# Ranking nanobody variants against a DUF1819 protein

The target is a DUF1819 domain-containing protein from Gammaproteobacteria. The nanobody's site on it is mostly helical, takes in the N-terminus, and mixes hydrophobic patches with charged side chains.

Target sequence: MNPAKQYLGDIIGGGIMLRESRLIAELLLSEPDVETWSQKIKNENMLQKTSVHSAKRFASTIKKRLEPMGKEFLADFIEADDIYATQLLLIAIMLNSPVVADFMKTELADAHRLCREKLDSHCWMEFYEQRSRVIPELTEYSESSIKKMGNNVIKVLADTQYLESGRSKILQTVFVQPETLAWVKKLEKPELIEALQIGR

Starting nanobody: EVQLVESGGGLVQPGRSLTLSCAASGFVFNNLFMGWYRQAPGKQRELVAAIMGKGPEYIDSVRGRFTISRDNAKNSIYLQMNSLRPEDTALYYCARIEFDYSEPTFIPYWGQGTQVTVSS

The predicted pose of the binder on its target:
């Protein structure tokens, strides 16, 4: 068993990727066979990526986040406006990658409690090192992979408006839609509510 | 709270096969650890087979004989046990491990267990 893989999930694969996620959700609901999936991703380039490798990586990452959520969740996600859809993606990301909620509940929460304007530039690497003492397998990743995962965590927080931008890292308070909170309760994951409502 | 219910144990002769089932309540993600542990009399509980995201992992003594699989539609995992040996005799537990943000650490959840006895 490798706890680091469960903790990190697929966060290295990218940020929220809202546009791509909407397209993949529609494809998943059609229940495609392997040939249809390959046709859409590779041959038709439905994600409009510059390489087949990039298209496959985005599609694989998004599928791992969304497919476990089930058809009812995907249907709501497809119909959602950008704000609600972004919050639903954050739920899926936090379930796929526990490190994201963990970071929010510790580092983002601490920054808010201390009334800081922004996240410190070393915050991710210090967090990762500290968690490596609890999850030793985290030390098996290369420095470049660890940095990439951190950049993706920051990008997720910026794209979901917990940070103003990836560059500024200025803290913001997010109004979580009631429908988003209802989904967390429906999924029986109330431990994620605290992460979603950080800064309140 | 996660509830795990094992079934499929029994008394069998060496060389025969059994399939264990575990039904889980709640929501099961492909990237979540689920596995089978066993505890022989007088021994500590040990991991036998696990499934998480990338596919199955086994301890050496069961590799090639046991197969773990997952059916997300039924919220279930299975352990197909072939070529059973007397040393496979144990109480078999289904397990699910989740990250607990408050500790922080991974916390196991266990089923009640199902007995497998391999003897002539």

All structures and binding effects here were computed, and none has been checked by experiment. Numbering runs sequentially along each chain rather than following an antibody scheme. Every mutation was in the nanobody, and each variant was compared with its parent, the best design up to that point.

## 1. F27K, I97W and Y101F

Combining F27K, I97W and Y101F gave a far poorer predicted binder than the starting design. In the parent, F27 of CDR1 rested on target L187, and the I97 backbone hydrogen-bonded to target Q6. Y101 of CDR3 lay against target P98, A101, D102, K105, E191 and L192.

The variant could not be placed reliably on the target. Putting a charge against a leucine, adding bulk in CDR3 and removing the tyrosine hydroxyl were all plausible costs, but their effects could not be separated.

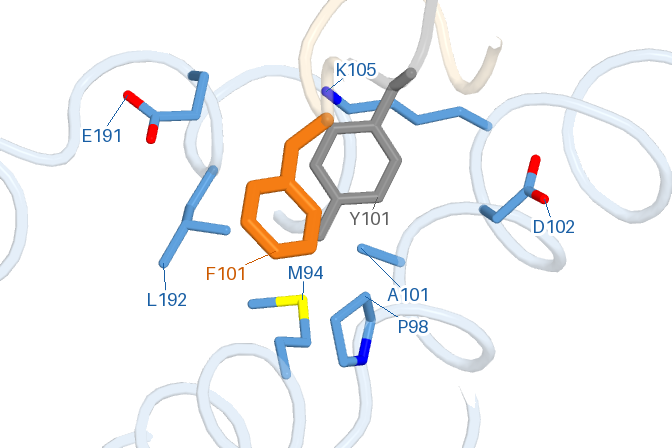
Y101F is shown with the old side chain in gray, the new one in orange, and target residues including D102, K105 and E191 in blue. Throughout, dashed lines are the polar contacts of just the one model drawn; some don't hold up in repeat predictions, and the text doesn't count them.

## 2. E57D, Y101F and P104G

The variant carrying E57D, Y101F and P104G was also a much poorer predicted binder. E57 in CDR2 had hydrogen-bonded to the backbone of target M1, while P104 in CDR3 had leaned on target R131.

No dependable binding geometry emerged. Replacing proline with glycine removes packing surface and frees the backbone, which may have loosened CDR3. Y101F was shared with the first variant, making it a suspect without establishing it as the cause.

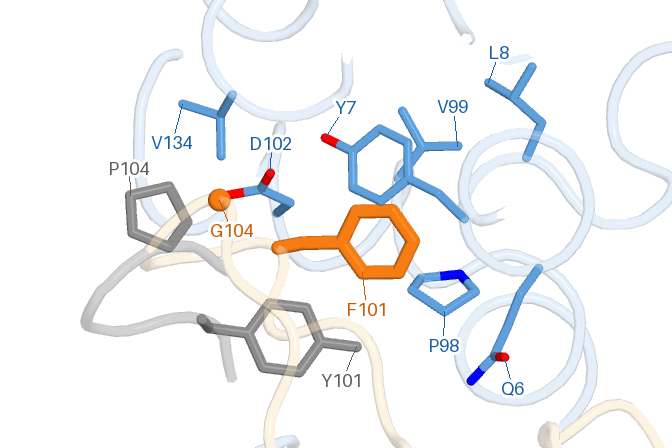
Y101F and P104G are overlaid on the parent's pose near target Y7, P98, D102 and V134.

## 3. F106Y

F106Y alone made the nanobody a far poorer predicted binder. The parent's F106, in CDR3, nestled among target P3, Q6, Y7 and I135, whereas the variant's position on the target was uncertain. Tyrosine adds only a hydroxyl, so this spot probably lacked either the room or a hydrogen-bond partner for it.

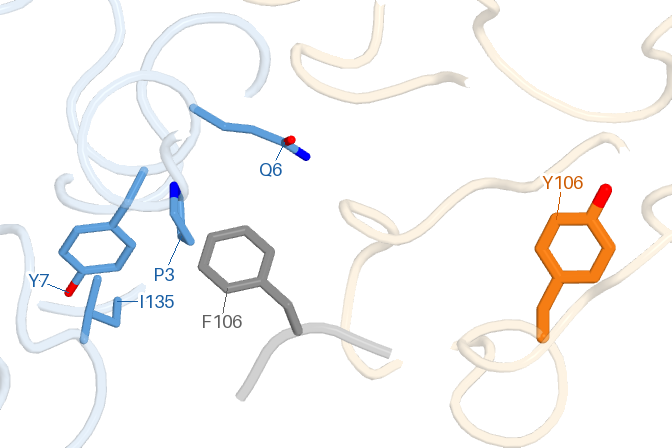
F106Y is superimposed on the parent's pose among target P3, Q6, Y7 and I135.

## 4. F29Y and F106Y

Pairing F29Y with F106Y again produced a much poorer predicted binder. F29 in CDR1 had covered a hydrophobic patch formed by target P68, M69 and L95. There was no trustworthy complex in which to inspect the new tyrosines. Since F106Y was damaging by itself, the result said little about F29Y beyond its failure to compensate.

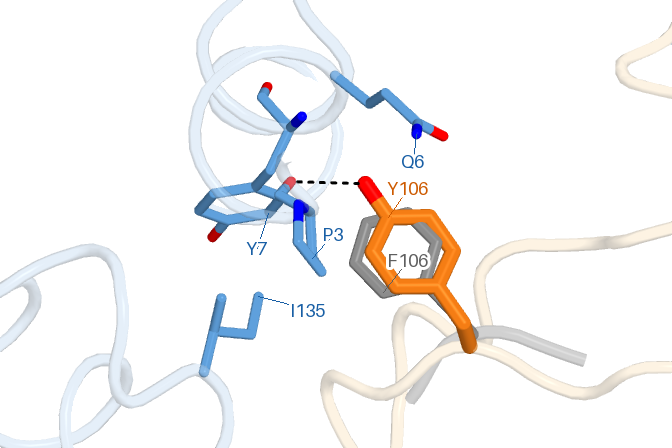
The F106Y mutation of this pair appears with target P3, Q6, Y7 and I135.

## 5. M52Y and E57D

With M52Y and E57D, both in CDR2, the nanobody became a better predicted binder. M52 had packed against target K5 and Q6, while Y52 only grazed Q6. The shorter D57 traded the hydrogen bond to the target M1 backbone for packing against that residue.

Nearby contacts shifted too. Nanobody L47 and A50 now met target M1, F33 moved its packing from target M1 to Q6, and the F33 and I97 backbones lost their hydrogen bonds to Q6. A snugger fit around the target's N-terminal methionine may have outweighed those losses, though neither mutation could be credited alone. Both were carried forward.

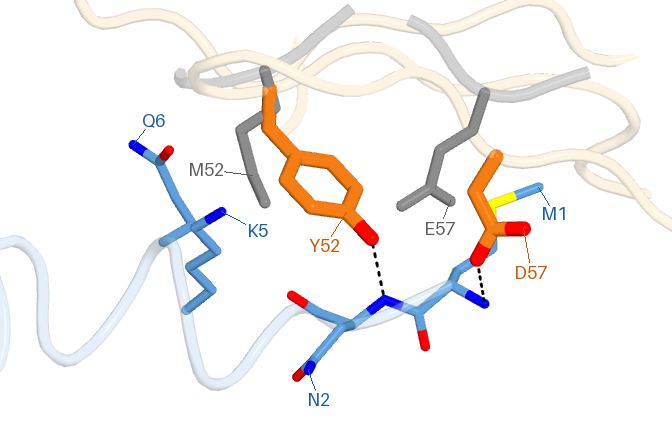
M52Y and E57D are drawn beside target M1, N2, K5 and Q6.

## 6. F33A, Y52N and Y101W

F33A, Y52N and Y101W together yielded a far poorer predicted binder than the new parent. Beforehand, F33 had packed against target Q6, Y52 had brushed the same residue, and Y101 had contacted target A101, D102, K105 and E191.

The variant had no well-defined placement. Removing two aromatic rings may have left a gap, or tryptophan may have crowded the target helix.

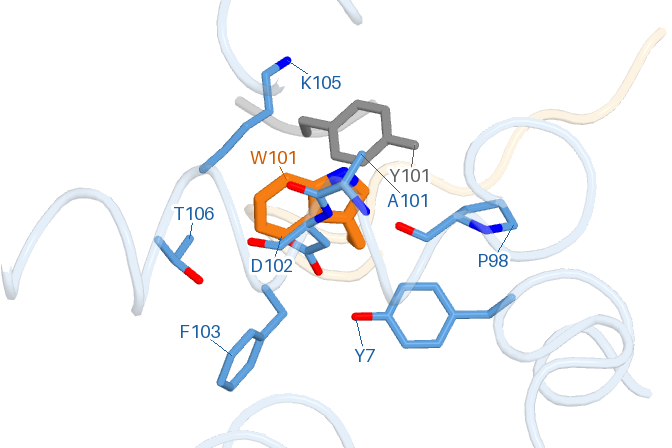
Y101W is laid onto the parent's pose near target P98, A101, D102 and K105.

## 7. F33L

The single CDR1 mutation F33L gave a better predicted binder. Leucine packed against target Q6 just as phenylalanine had, and the differences appeared elsewhere. Nanobody Y52 reached target P68 and N96, D57 formed a salt bridge with target K5, and nanobody E98 no longer sat close to the like-charged target E191.

A smaller side chain that was still hydrophobic may have let the neighboring loops settle more favorably. This variant became the parent.

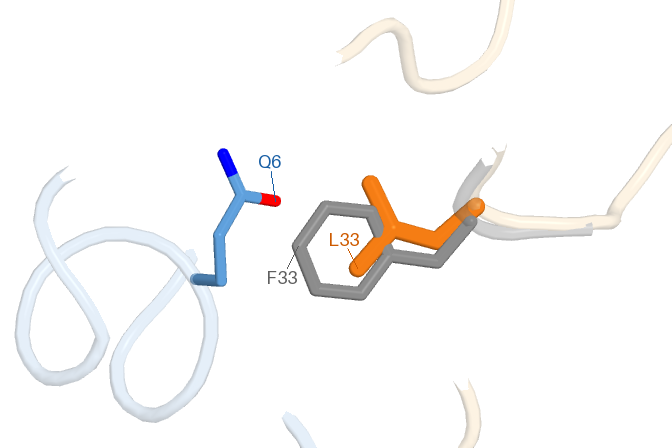
F33L is shown at target Q6, with the previous nanobody laid onto the new pose.

## 8. F106S

Introducing F106S left a much poorer predicted binder. The parent's ring had sat against target P3, Q6 and Y7, and without it no convincing bound arrangement was found. Serine is small and polar, so it probably could not fill that space. Together with F106Y, this suggested a preference for a nonpolar group of about phenylalanine's size.

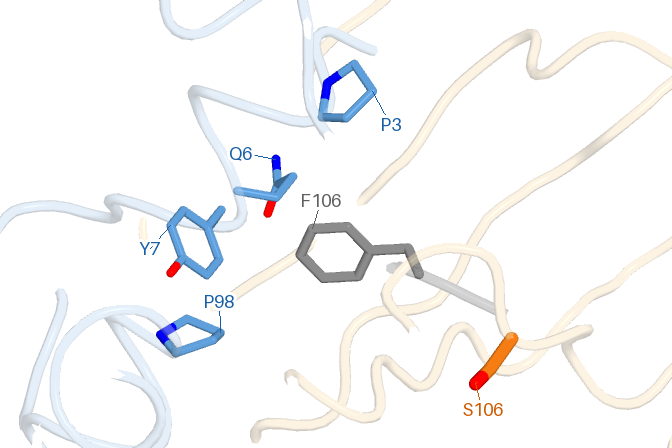
F106S is overlaid on the parent's pose beside target P3, Q6, Y7 and P98.

## 9. V28N

V28N was about as good a predicted binder as the parent. V28 in CDR1 had packed against target E188, while asparagine made only glancing contact with target K186, L187 and E188. The tolerance for a polar replacement suggested that this side chain contributed little. Valine was retained.

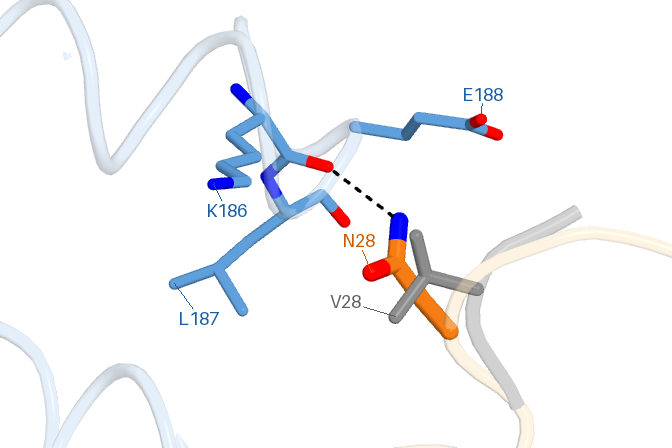
V28N appears alongside target K186, L187 and E188.

## 10. V28E, Y101N and P104V

The combination of V28E, Y101N and P104V was a far poorer predicted binder. In the parent, V28 touched target E188, Y101 lay against target A101, D102, K105 and E191, and P104 met target R131 and V134.

The new complex was too uncertain to interpret. Repulsion between glutamates, loss of the broad tyrosine ring and loss of proline's backbone restraint were all possible explanations.

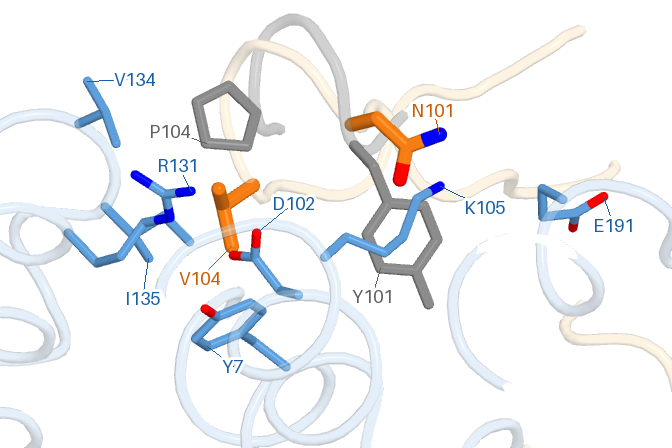
Y101N and P104V are placed on the parent's pose with target D102, K105, R131, V134 and E191.

## 11. N31V

N31V, in CDR1, made a far better predicted binder. The parent's asparagine packed against target L95, and valine extended that contact to target M69 and L187. Next door, nanobody N30 gained hydrogen bonds to the backbone of target P68 and M69.

Burying an amide among methionine and leucine side chains costs it hydrogen bonds to water, a penalty valine avoids. That better match likely explained the gain, perhaps helped by the new anchoring of N30. The mutation was kept.

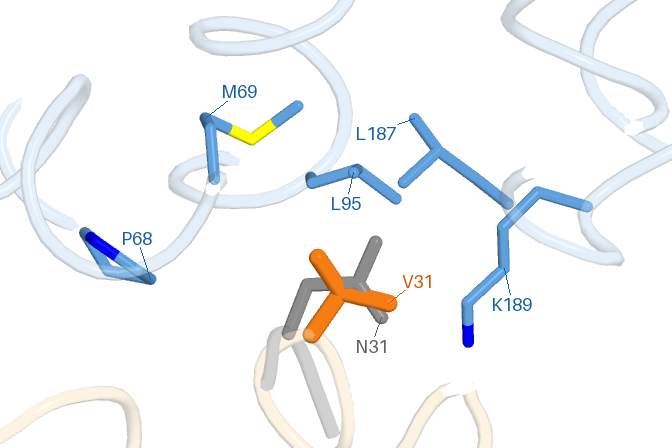
N31V is shown with target P68, M69, L95, L187 and K189.

## 12. K54S, G55N and E103T

Adding K54S, G55N and E103T resulted in a better predicted binder. In CDR2, K54 had only skimmed target E67, whereas serine hydrogen-bonded to it. G55 had lacked a stable contact, and asparagine packed against target K64. In CDR3, E103 had no consistent partner, and threonine lightly touched target V134.

Short, neutral polar groups may have suited the mixed charges of target K64 and E67, although the individual contributions were unresolved. All three mutations passed into the next parent.

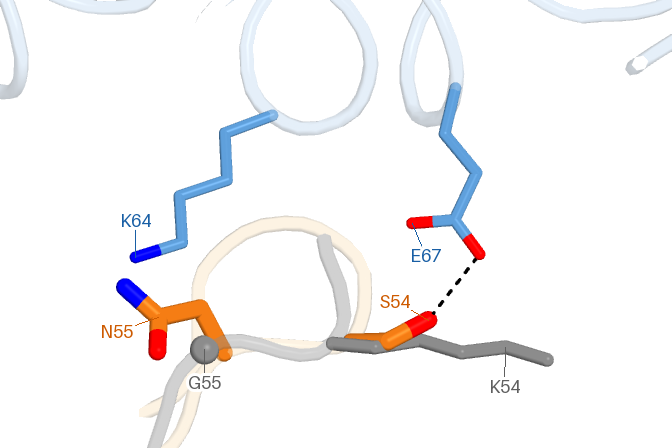
K54S and G55N are drawn with target K64 and E67.

## 13. S54Q

After S54Q, the nanobody was neither a clearly better nor a clearly poorer predicted binder. Serine's hydrogen bond to target E67 gave way to a faint contact from glutamine. That bond therefore seemed dispensable, a reason not to credit it with the previous gain. The parent kept serine.

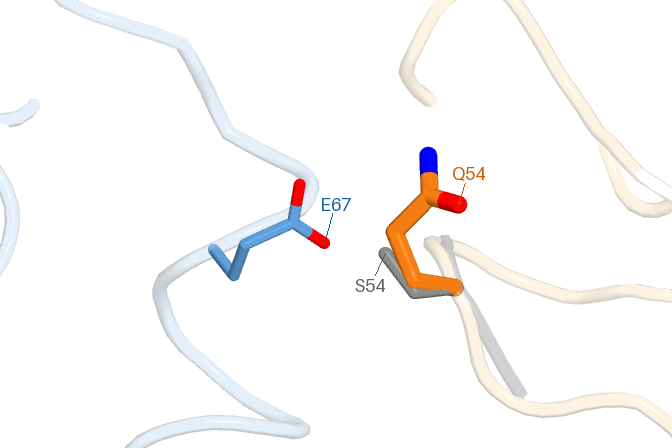
S54Q is pictured next to target E67.

## 14. N30P and D57M

Together, N30P and D57M made a poorer predicted binder. Proline packed against target P68 but could not reproduce asparagine's hydrogen bonds to the target backbone. M57 touched target M1 and Q6, giving up aspartate's salt bridge to target K5 and its hydrogen bond to the target N2 backbone.

CDR1 also rearranged: nanobody F29 took over packing against target L187 and E188 from V28, whose backbone hydrogen bond disappeared, and V31 gained contact with target P68. The added packing apparently did not repay the lost polar interactions, and neither mutation was kept.

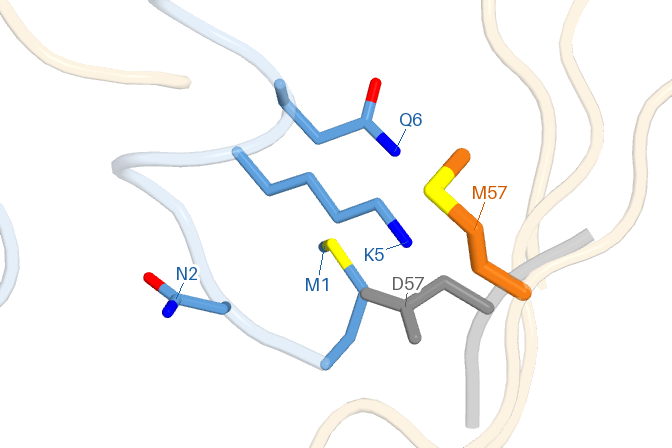
D57M is displayed among target M1, N2, K5 and Q6.

## 15. F99I and T103I

The CDR3 pair F99I and T103I produced a much poorer predicted binder. F99 had spanned target Y7, P98 and D102, but isoleucine reached only P98. Nanobody position 103 stayed in marginal contact with target V134.

Elsewhere, nanobody Y58 gained a backbone hydrogen bond to target M1, P104 met target Y7, and A50 lost its packing against target M1. Losing the aromatic ring seemed the likelier cause, though F99I was never tried alone. The parent was unchanged.

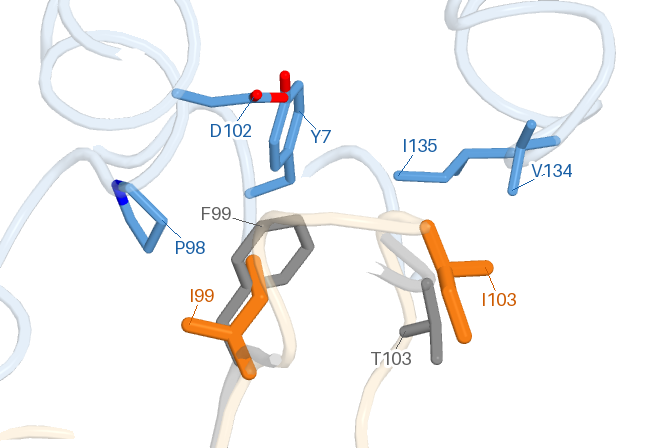
F99I and T103I appear with target Y7, P98, D102, V134 and I135.

## The best design and what the target favored

Variant 12 was the best overall and a far better predicted binder than the start. It carried N31V, F33L, M52Y, K54S, G55N, E57D and E103T, and its interface was modeled with confidence.

Final nanobody: EVQLVESGGGLVQPGRSLTLSCAASGFVFNVLLMGWYRQAPGKQRELVAAIYGSNPDYIDSVRGRFTISRDNAKNSIYLQMNSLRPEDTALYYCARIEFDYSTPTFIPYWGQGTQVTVSS

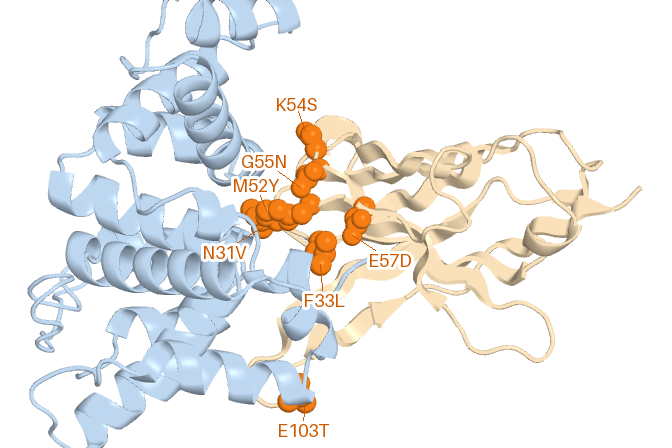
The whole final complex shows the target in pale blue and the nanobody in pale orange, with side chains that differ from the start as orange spheres.

In CDR1, the predictions favored modestly sized hydrophobic side chains: valine at 31 against target M69, L95 and L187, and leucine at 33 against target Q6. Single mutations supported both. In CDR3, they favored keeping the aromatic F99, Y101 and F106 along with P104. The evidence was firmest for F106, since the others changed only in combinations.

Polar side chains appeared useful where they had partners, with N30 at the target backbone and D57 at target N2 and K5. Nanobody L47 and A50 packed against target M1, and Y52 covered target P68, L95 and N96. Neutral polar residues fitted at 54 and 55, and positions 28 and 54 showed some latitude.

The predictions argued against a hydroxyl or a small polar residue at 106, an amide at 31 and, more tentatively, altering the other CDR3 aromatics or trading the polar contacts at 30 and 57 for nonpolar packing.